The target was a bacterial protein containing a ClpX-type zinc-binding domain, and the sequence used may represent only part of the full protein.

Target sequence: MLALPKRKLRCSFCKKSETQVSRLIGGAAGGYICEDCVGVCNKILDAAPSPFKSWDGLSDEQLLSSIKASEASVAALHSLIHAQVAALRKREVSWTAIGKALGVSRQAAWERFS

The site comprised two helical stretches and their neighboring loops, and the binder was a three-helix miniprotein of 72 residues.

Starting sequence: NDSPESVILRQQILLSYLAFMNQAAIGGSRERVEKLHDAYVELMKRADGSDDMLEIMEKHAKVVLEIVDERQ

Modelled complex:
């Protein structure tokens, strides 16, 4: 039976309900954001750089710095994968299943993450 | 158990964080990088980001700050 009560409106970011926050602001797709999360987004926008349009506008030094930063992003995503694999192993998911998800053998998965 | 939307949100926060921090590495000051990092950490914490996610962000921030400091 699906006779559930009507759901309270909630911030899509922090999940606090309309009774737990000062204001919720609605979007066209039915999502909401609370005033506190808007404040955090404003801090991000205040600190964020303007996006550049192309590599052509960067000096050699700037582009070299960009590849160093991009390499750090690759490392960050590799660390995320390590954390996800560790969580799967804590749940006793097999190395065979992990290997299949990554497109490698059981042995390759084990060697990379054990 | 997290909802699929919450998992997607955290991944989106992380991806936008990496993008903005990398742009800040090119032309930002140390102060602006630190403010950007701190604001994103606050957003990730509000989204129930794990300690592993926060550690990933901290390690990335150290590299970006290193780049900025070498430029100064």
């Amino acid at each position: 039976m699906l006779a559930l009560p009507k759901r309270k409106l909630r911030c899509s970011f922090c999940k606090k309900s309309e009774t737990q926050v000062s204001r919720l602001i609605g979007g066209a797709a039915g999502g909401y954001i609370c005033e506190d999360c808007v404040g955090v987004c404003n801090k991000i926008l205040d600190a964020a750089p303007s996006p550049f349009k192309s590599w052509d506008g960067l000096s050699d030094e700037q582009l070299l710095s960009s590849i160093k930063a991009s390499e750090a992003s690759v490392a960050a995503l590799h660390s995320l994968i390590h954390a996800q694999v560790a969580a799967l192993r804590k749940r006793e998911v097999s190395w065979t299943a992990i290997g299949k998800a990554l497109g490698v053998s059981r042995q390759a998965a084990w060697e990379r993450f054990s | 158990n997290d909802s699929p939307e919450s998992v997607i949100l955290r991944q989106q926060i992380l991806l936008s964080y990496l993008a903005f921090m990398n742009q800040a590495a090119i032309g930002g000051s140390r102060e602006r990088v630190e403010k950007l990092h701190d604001a994103y950490v606050e957003l990730m914490k509000r989204a129930d980001g794990s300690d592993d996610m926060l550690e990933i962000m901290e390690k990335h921030a150290k590299v970006v700050l290193e780049i900025v400091d070498e430029r100064q």

On the target, one helical stretch presented V40, K43 and I44, with F13, P49 and F52 in adjoining loops. The other presented K68, A69, S73 and A76. All structures and outcomes described here were computed, and no affinity was measured. Each variant was made from and compared with the best design so far, termed the reference.

## Variant 1

The first variant combined E to N at position 42, I to H at position 56 and E to L at position 66. The two glutamates had formed salt bridges with target K43 and K68, respectively, while I56 lay against target A76, S79 and L80. Its predicted affinity came out behind that of the reference. Both bridges disappeared and H56 lost target A76, so lost charge pairing and poorer packing may each have contributed.

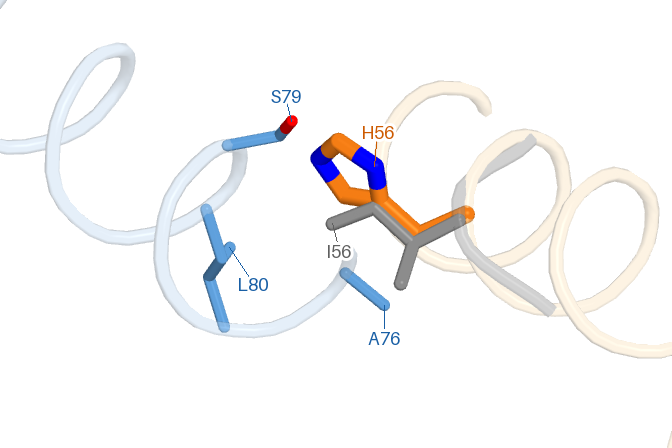
I to H at position 56, with the old side chain gray, the new one orange and target A76, S79 and L80 blue. Each close-up shows one of several predicted models, with close polar atoms joined by dashes; only those that persist from model to model count as bonds in the text.

## Variant 2

Helix 2 received R to L at position 32, L to Q at position 43 and R to K at position 46. R32 had hydrogen-bonded to the target backbone at A47 and A48, L43 had touched target F13, V40 and I44, and R46 had met target D36 and C37. Carrying these mutations, the binder was predicted to bind far worse than the reference. No reliable complex emerged. A polar glutamine in a hydrophobic patch was a plausible cause, though not an isolated one.

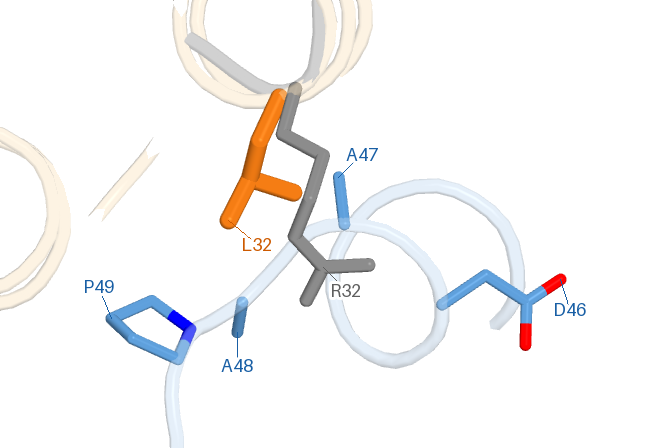
R to L at position 32, overlaid on the reference pose near target D46, A47, A48 and P49.

## Variant 3

Q to I at position 23 replaced a helix 1 residue resting on target P49 and F52. When introduced into the binder, it impaired predicted binding. I23 kept only the proline contact, and binder F20 lost target I44. The shorter, branched side chain probably lacked glutamine's reach across the loop.

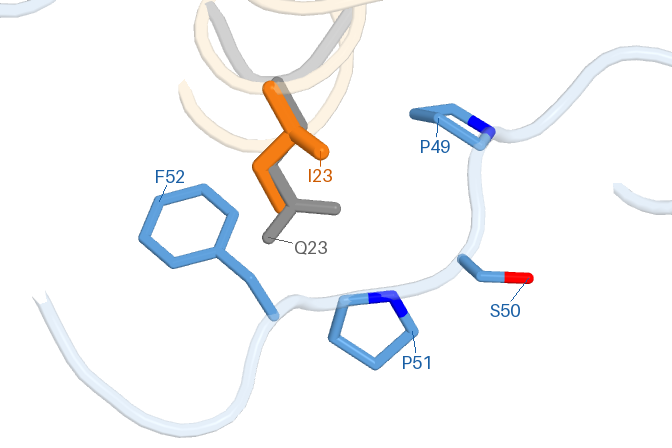
Q to I at position 23, beside target P49, S50, P51 and F52.

## Variant 4

R to H at position 32 exchanged the arginine bonded to the target backbone at A47 and A48. Bearing this substitution, the binder was expected to bind with about the same strength. H32 only grazed target A47, suggesting that those hydrogen bonds were dispensable.

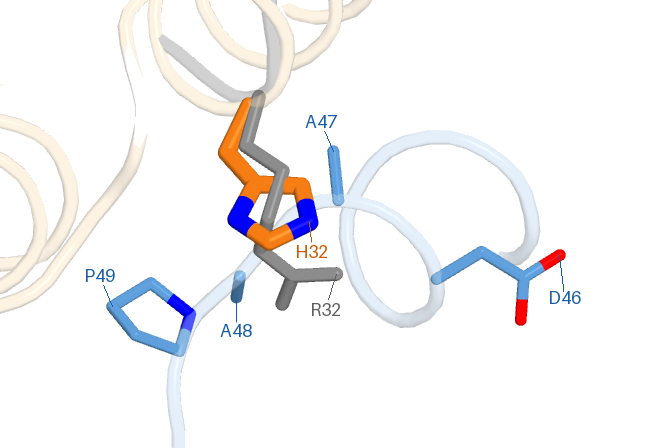
R to H at position 32, near target D46, A47, A48 and P49.

## Variant 5

R to Y at position 46 accompanied A to Y at position 47. Binder R46 had contacted target D36 and C37, close to the like-charged K16, while binder A47 skimmed target F13. For this pair, predicted binding was lower. Y46 met target C14 and V40, and Y47 met target F13, which binder L43 no longer touched. The added rings may have disturbed existing packing.

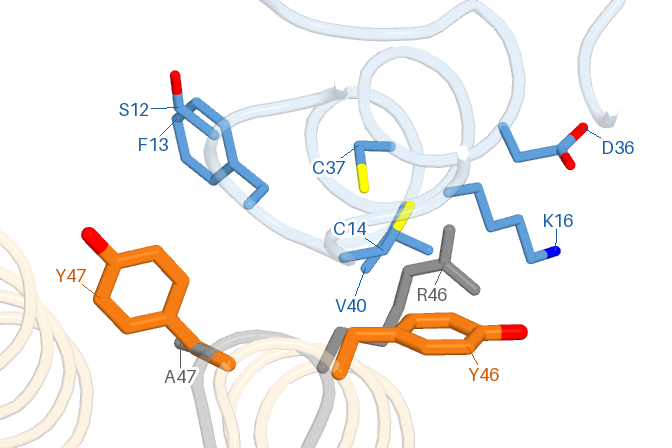
R to Y at position 46 and A to Y at position 47, with target residues including F13, C14 and V40.

## Variant 6

Helix 1 received I to R at position 8 and F to L at position 20. I8 had made no consistent target contact, whereas F20 lay against target I44 and A48. Set against the reference, the modelled affinity came out far behind. With no dependable pose, contacts could not explain the loss or assign it to either mutation.

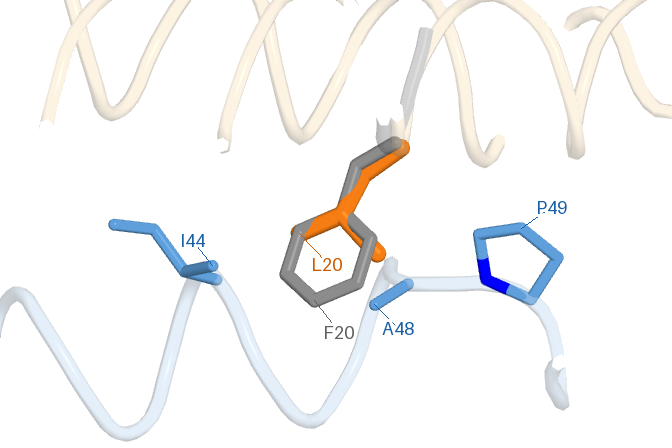
F to L at position 20, overlaid on the reference pose near target I44, A48 and P49.

## Variant 7

This variant paired R to V at position 46 with I to N at position 67. R46 had touched target D36 and C37, and I67, in helix 3, target K68 and A69. Carrying both, the binder was predicted to bind worse. V46 touched target C14, while N67 hydrogen-bonded to target S65 but left A69. The new polar contacts perhaps failed to repay the lost packing.

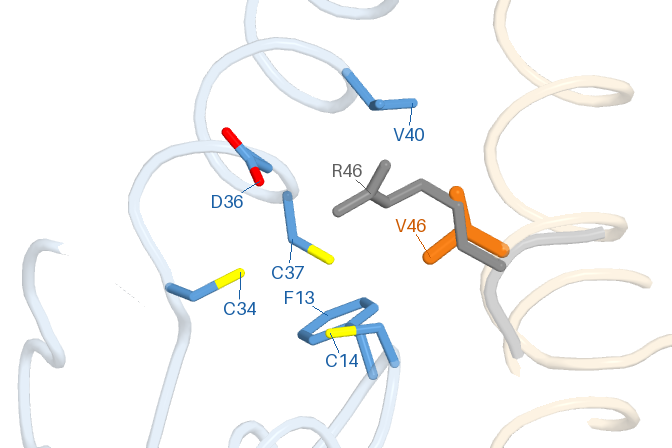
R to V at position 46, near target C14, D36, C37 and V40.

## Variant 8

Y to L at position 40 and H to T at position 60 replaced two rings, the first against target I44 and the second against target A72 and S73. Introduced together, they impaired computed binding. L40 retained its contact, but T60 scarcely reached target A72 and A76. Looser helix 3 packing was one possible explanation.

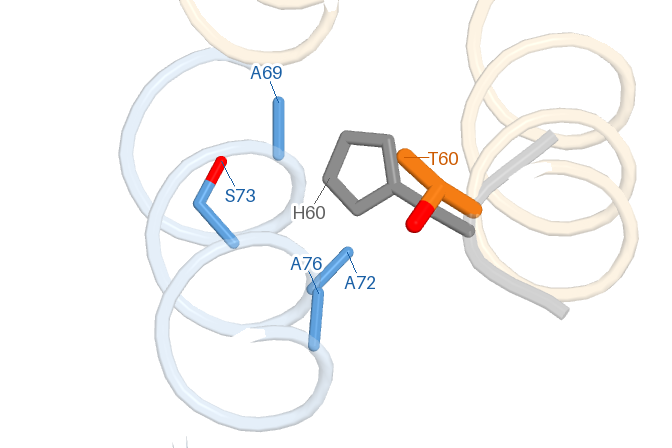
H to T at position 60, facing target A69, A72, S73 and A76.

## Variant 9

The mutations were L to Y at position 18, R to W at position 46 and E to Q at position 66. On the target, L18 had contacted A76 and L77, R46 had met D36 and C37, and E66 had paired with K68. Bearing all three, the binder was expected to bind far less strongly. It could not be placed reliably, so crowding by the larger rings remained conjecture.

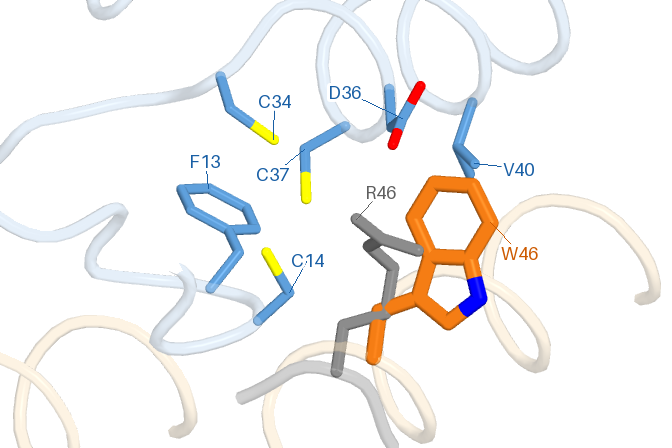
R to W at position 46, with target F13, C14, D36, C37 and V40.

## Variant 10

R to A at position 32 was combined with E to K at position 70. R32 had bonded to the target backbone, and E70 had lightly touched target K68. Predicted binding held roughly steady. A32 made little contact with target A47, and K70 sat near the like-charged target K68, suggesting that both positions were tolerant.

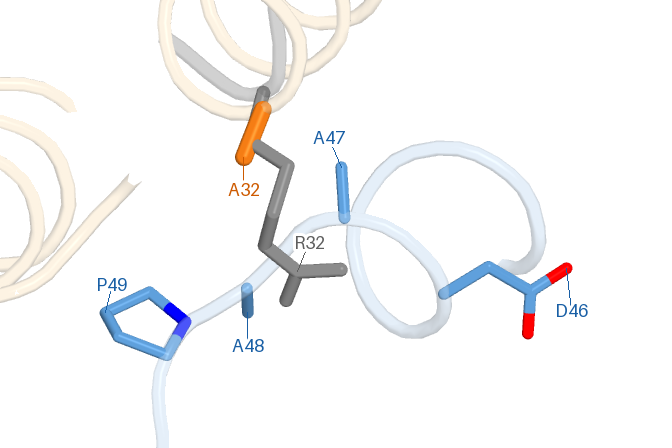
R to A at position 32, near target D46, A47, A48 and P49.

## Variant 11

S to E at position 6 altered a helix 1 residue that brushed target K15. The predicted affinity came out about even with the reference. E6 rested against that lysine without forming a salt bridge, which may explain why the complementary charge brought no gain.

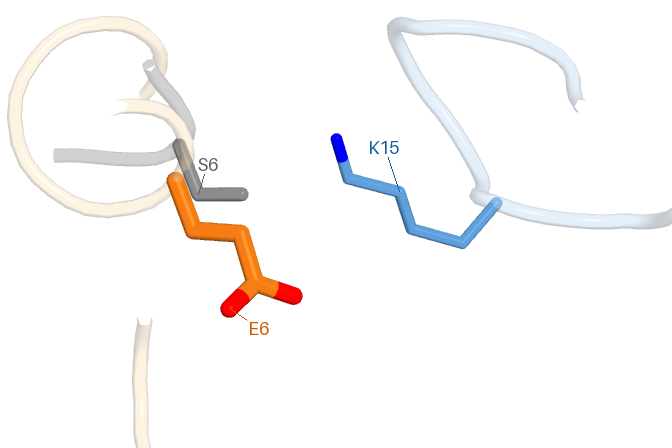
S to E at position 6, beside target K15.

## Variant 12

E to F at position 42 replaced the glutamate that touched target V40 and paired with target K43. Carrying it, the binder was predicted to bind worse. F42 kept the valine contact but not the salt bridge, while binder A39 lost target K43 and binder L43 lost target I44. Consistent with variant 1, an acidic residue appeared to suit this position.

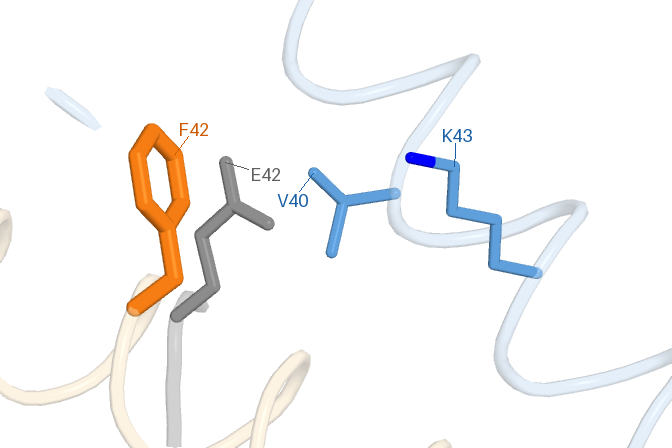
E to F at position 42, facing target V40 and K43.

## Variant 13

N to R at position 22 changed a helix 1 residue that touched target A69 and hydrogen-bonded to target S73. When introduced, it improved predicted binding, and this variant became the reference. R22 kept the bond and lay along target A69, S70 and S73, while binder H60 gained a bond to the target backbone at S73. The longer side chain probably covered these small residues more fully.

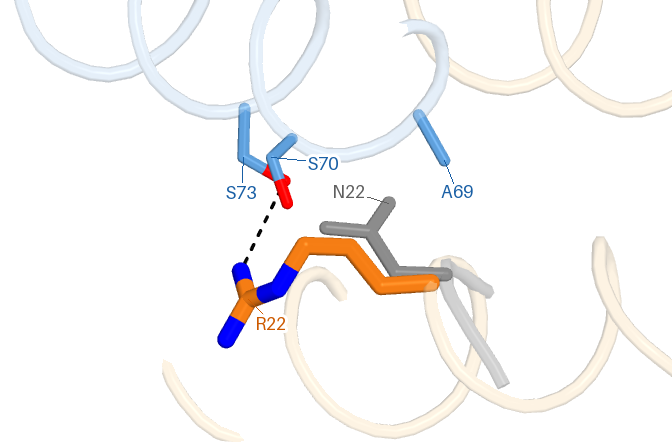
N to R at position 22, facing target A69, S70 and S73.

## Variant 14

R to D at position 22 came with G to S at position 28. R22 had spanned target A69, S70 and S73, whereas G28, in a loop, had no persistent target contact. Bearing both substitutions, the binder was expected to bind more strongly, and it became the reference. D22 retained target A69 and the bond to S73, and S28 just reached target P49. The contacts did not explain the gain, and neither mutation was tested alone.

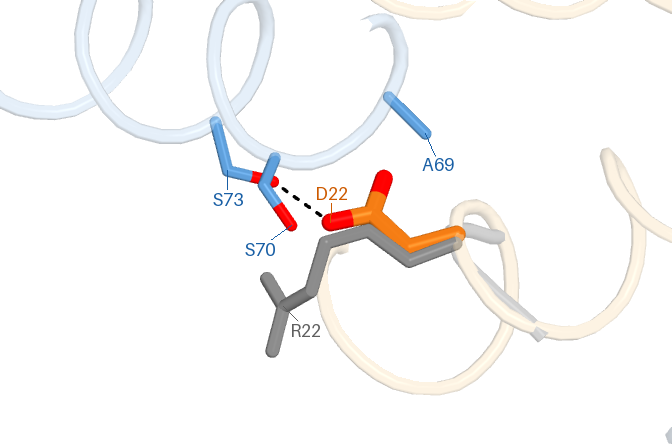
R to D at position 22, facing target A69, S70 and S73.

## Variant 15

I to V at position 26 shortened a helix 1 side chain lying among target F52, L58, Q62 and S66. For this mutation, computed binding was essentially steady, and the reference was kept. V26 lost only target L58, so the smaller hydrophobic residue apparently sufficed.

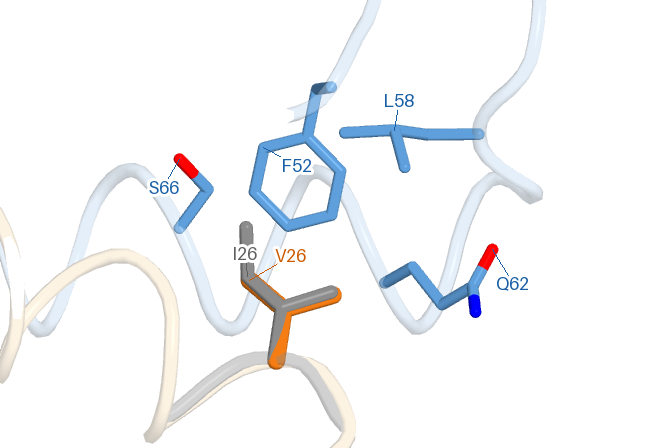
I to V at position 26, among target F52, L58, Q62 and S66.

## Variant 16

This variant combined D to Y at position 22, R to M at position 32 and L to M at position 36. D22 had bonded to target S73 and R32 to the target backbone, while L36 touched target I44 and A47. Its predicted affinity came out far behind the reference. Y22 met target F52, S66 and A69 without the S73 bond, both methionines touched target A47, and M36 traded target I44 for A48. Given the earlier tolerance at position 32, the other two mutations seemed likelier causes.

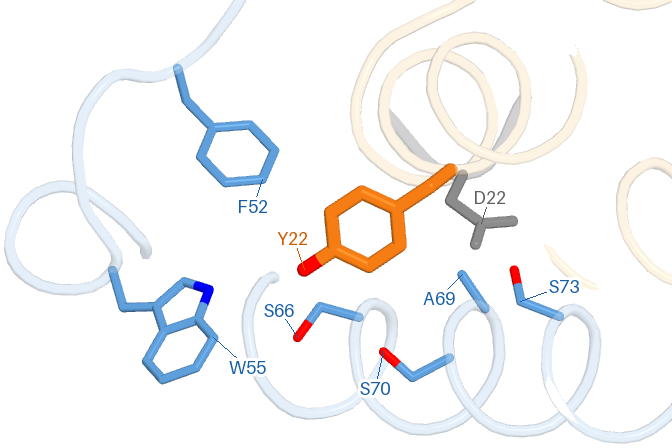
D to Y at position 22, near target F52, S66, A69 and S73.

## Variant 17

The mutations were F to L at position 20, R to Q at position 32 and Y to A at position 40. F20 had covered target I44, A48 and P49, R32 had bonded to the target backbone, and Y40 had leaned on target I44. Carrying all three, the binder was predicted to bind worse. Each new residue made only glancing contact, so thinner packing around target I44 may have been responsible.

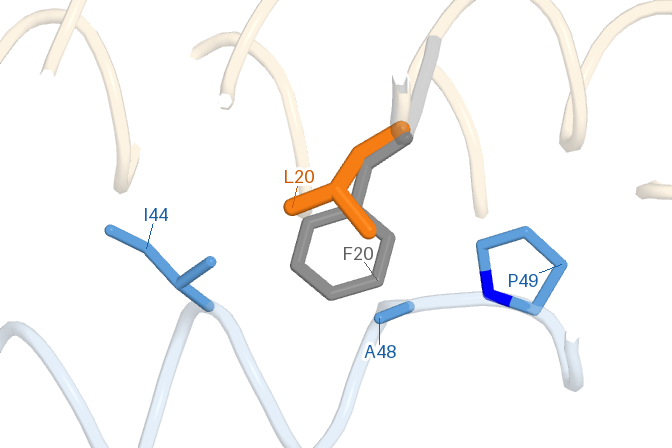
F to L at position 20, facing target I44, A48 and P49.

## Variant 18

F to S at position 20 was joined by D to R at position 22 and R to K at position 46. F20 had covered target I44, A48 and P49, D22 had engaged target A69 and S73, and R46 had touched target D36, C37 and V40, near K16. Together the mutations improved predicted binding, giving a new reference. S20 hardly touched target P49, but R22 again spanned target A69, S70 and S73, and binder H60 regained its bonds to that last serine. K46 met target C37 and V40 without approaching K16. Better coverage and less repulsion may have outweighed the lost ring.

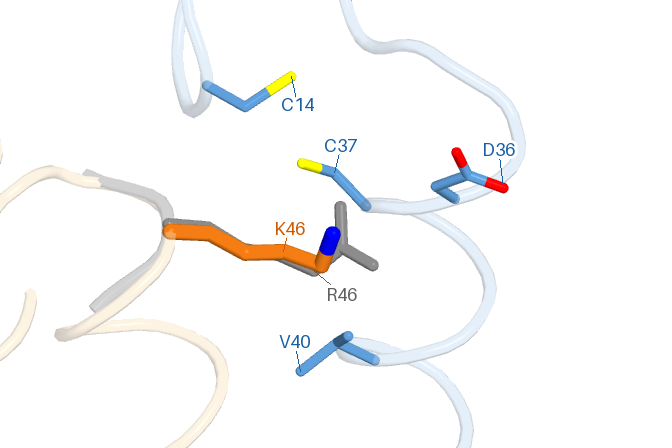
R to K at position 46, near target C14, D36, C37 and V40.

## Variant 19

Helix 2 received K to M at position 35 and L to Y at position 43. K35 had grazed target A47, and L43 had sat against target F13, V40 and I44. Bearing these substitutions, the binder was expected to bind less strongly. Both positions kept their partners, but binder L9 lost target F13, possibly because the bulkier tyrosine disturbed this hydrophobic cluster.

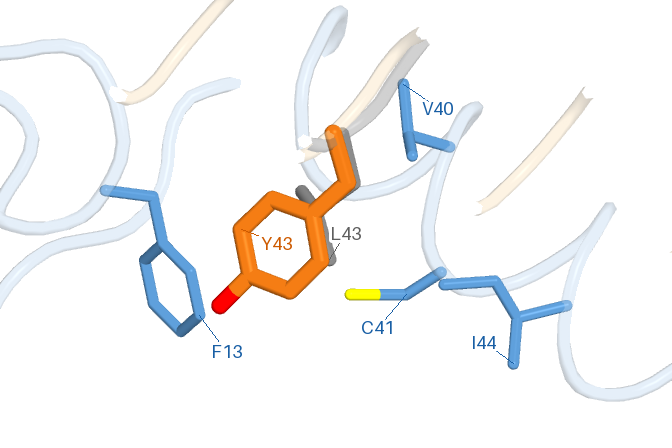
L to Y at position 43, facing target F13, V40, C41 and I44.

## The final design and the target's preferences

Variant 18 was the best design overall, with a confidently modelled interface and far better predicted binding than the start. It carried F to S at position 20, N to R at position 22, G to S at position 28 and R to K at position 46.

Final sequence: NDSPESVILRQQILLSYLASMRQAAIGSSRERVEKLHDAYVELMKKADGSDDMLEIMEKHAKVVLEIVDERQ

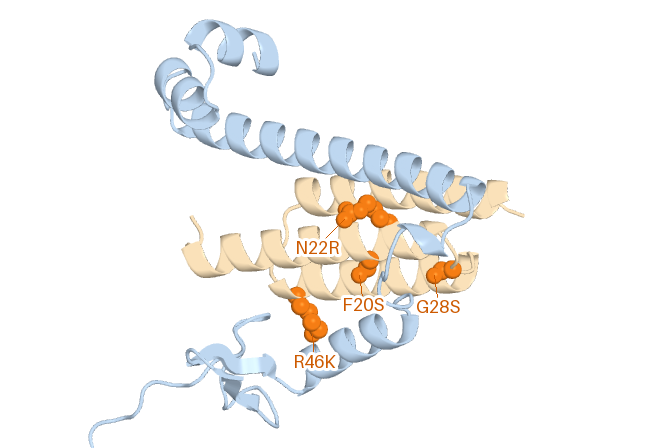
The final complex, with the target pale blue, the binder pale orange and side chains that differ from the start as orange spheres.

The predictions favored moderately sized hydrophobic residues on both halves of the site: binder L9 and L43 around target F13, L18 and I56 around target A76, and I67 against target K68 and A69. They also favored retaining binder Y40 on target I44 and H60 beside target S73. Support for these choices came from modelled contacts and combined mutations.

Single mutations gave firmer evidence for an acidic residue at position 42 opposite target K43, glutamine at position 23 reaching target P49 and F52, and arginine over asparagine at position 22. Aspartate also served at position 22, and every favored residue there hydrogen-bonded to target S73. Binder S20, S28 and K46 were favored only in combination, while positions 6, 26, 32 and 70 tolerated some change.

The predictions disfavored variants that introduced aromatic rings at positions 18, 22, 42, 43, 46 or 47, placed polar residues at positions 43, 56 or 67, or trimmed several side chains around target I44 at once, although most of these changes were never tested alone.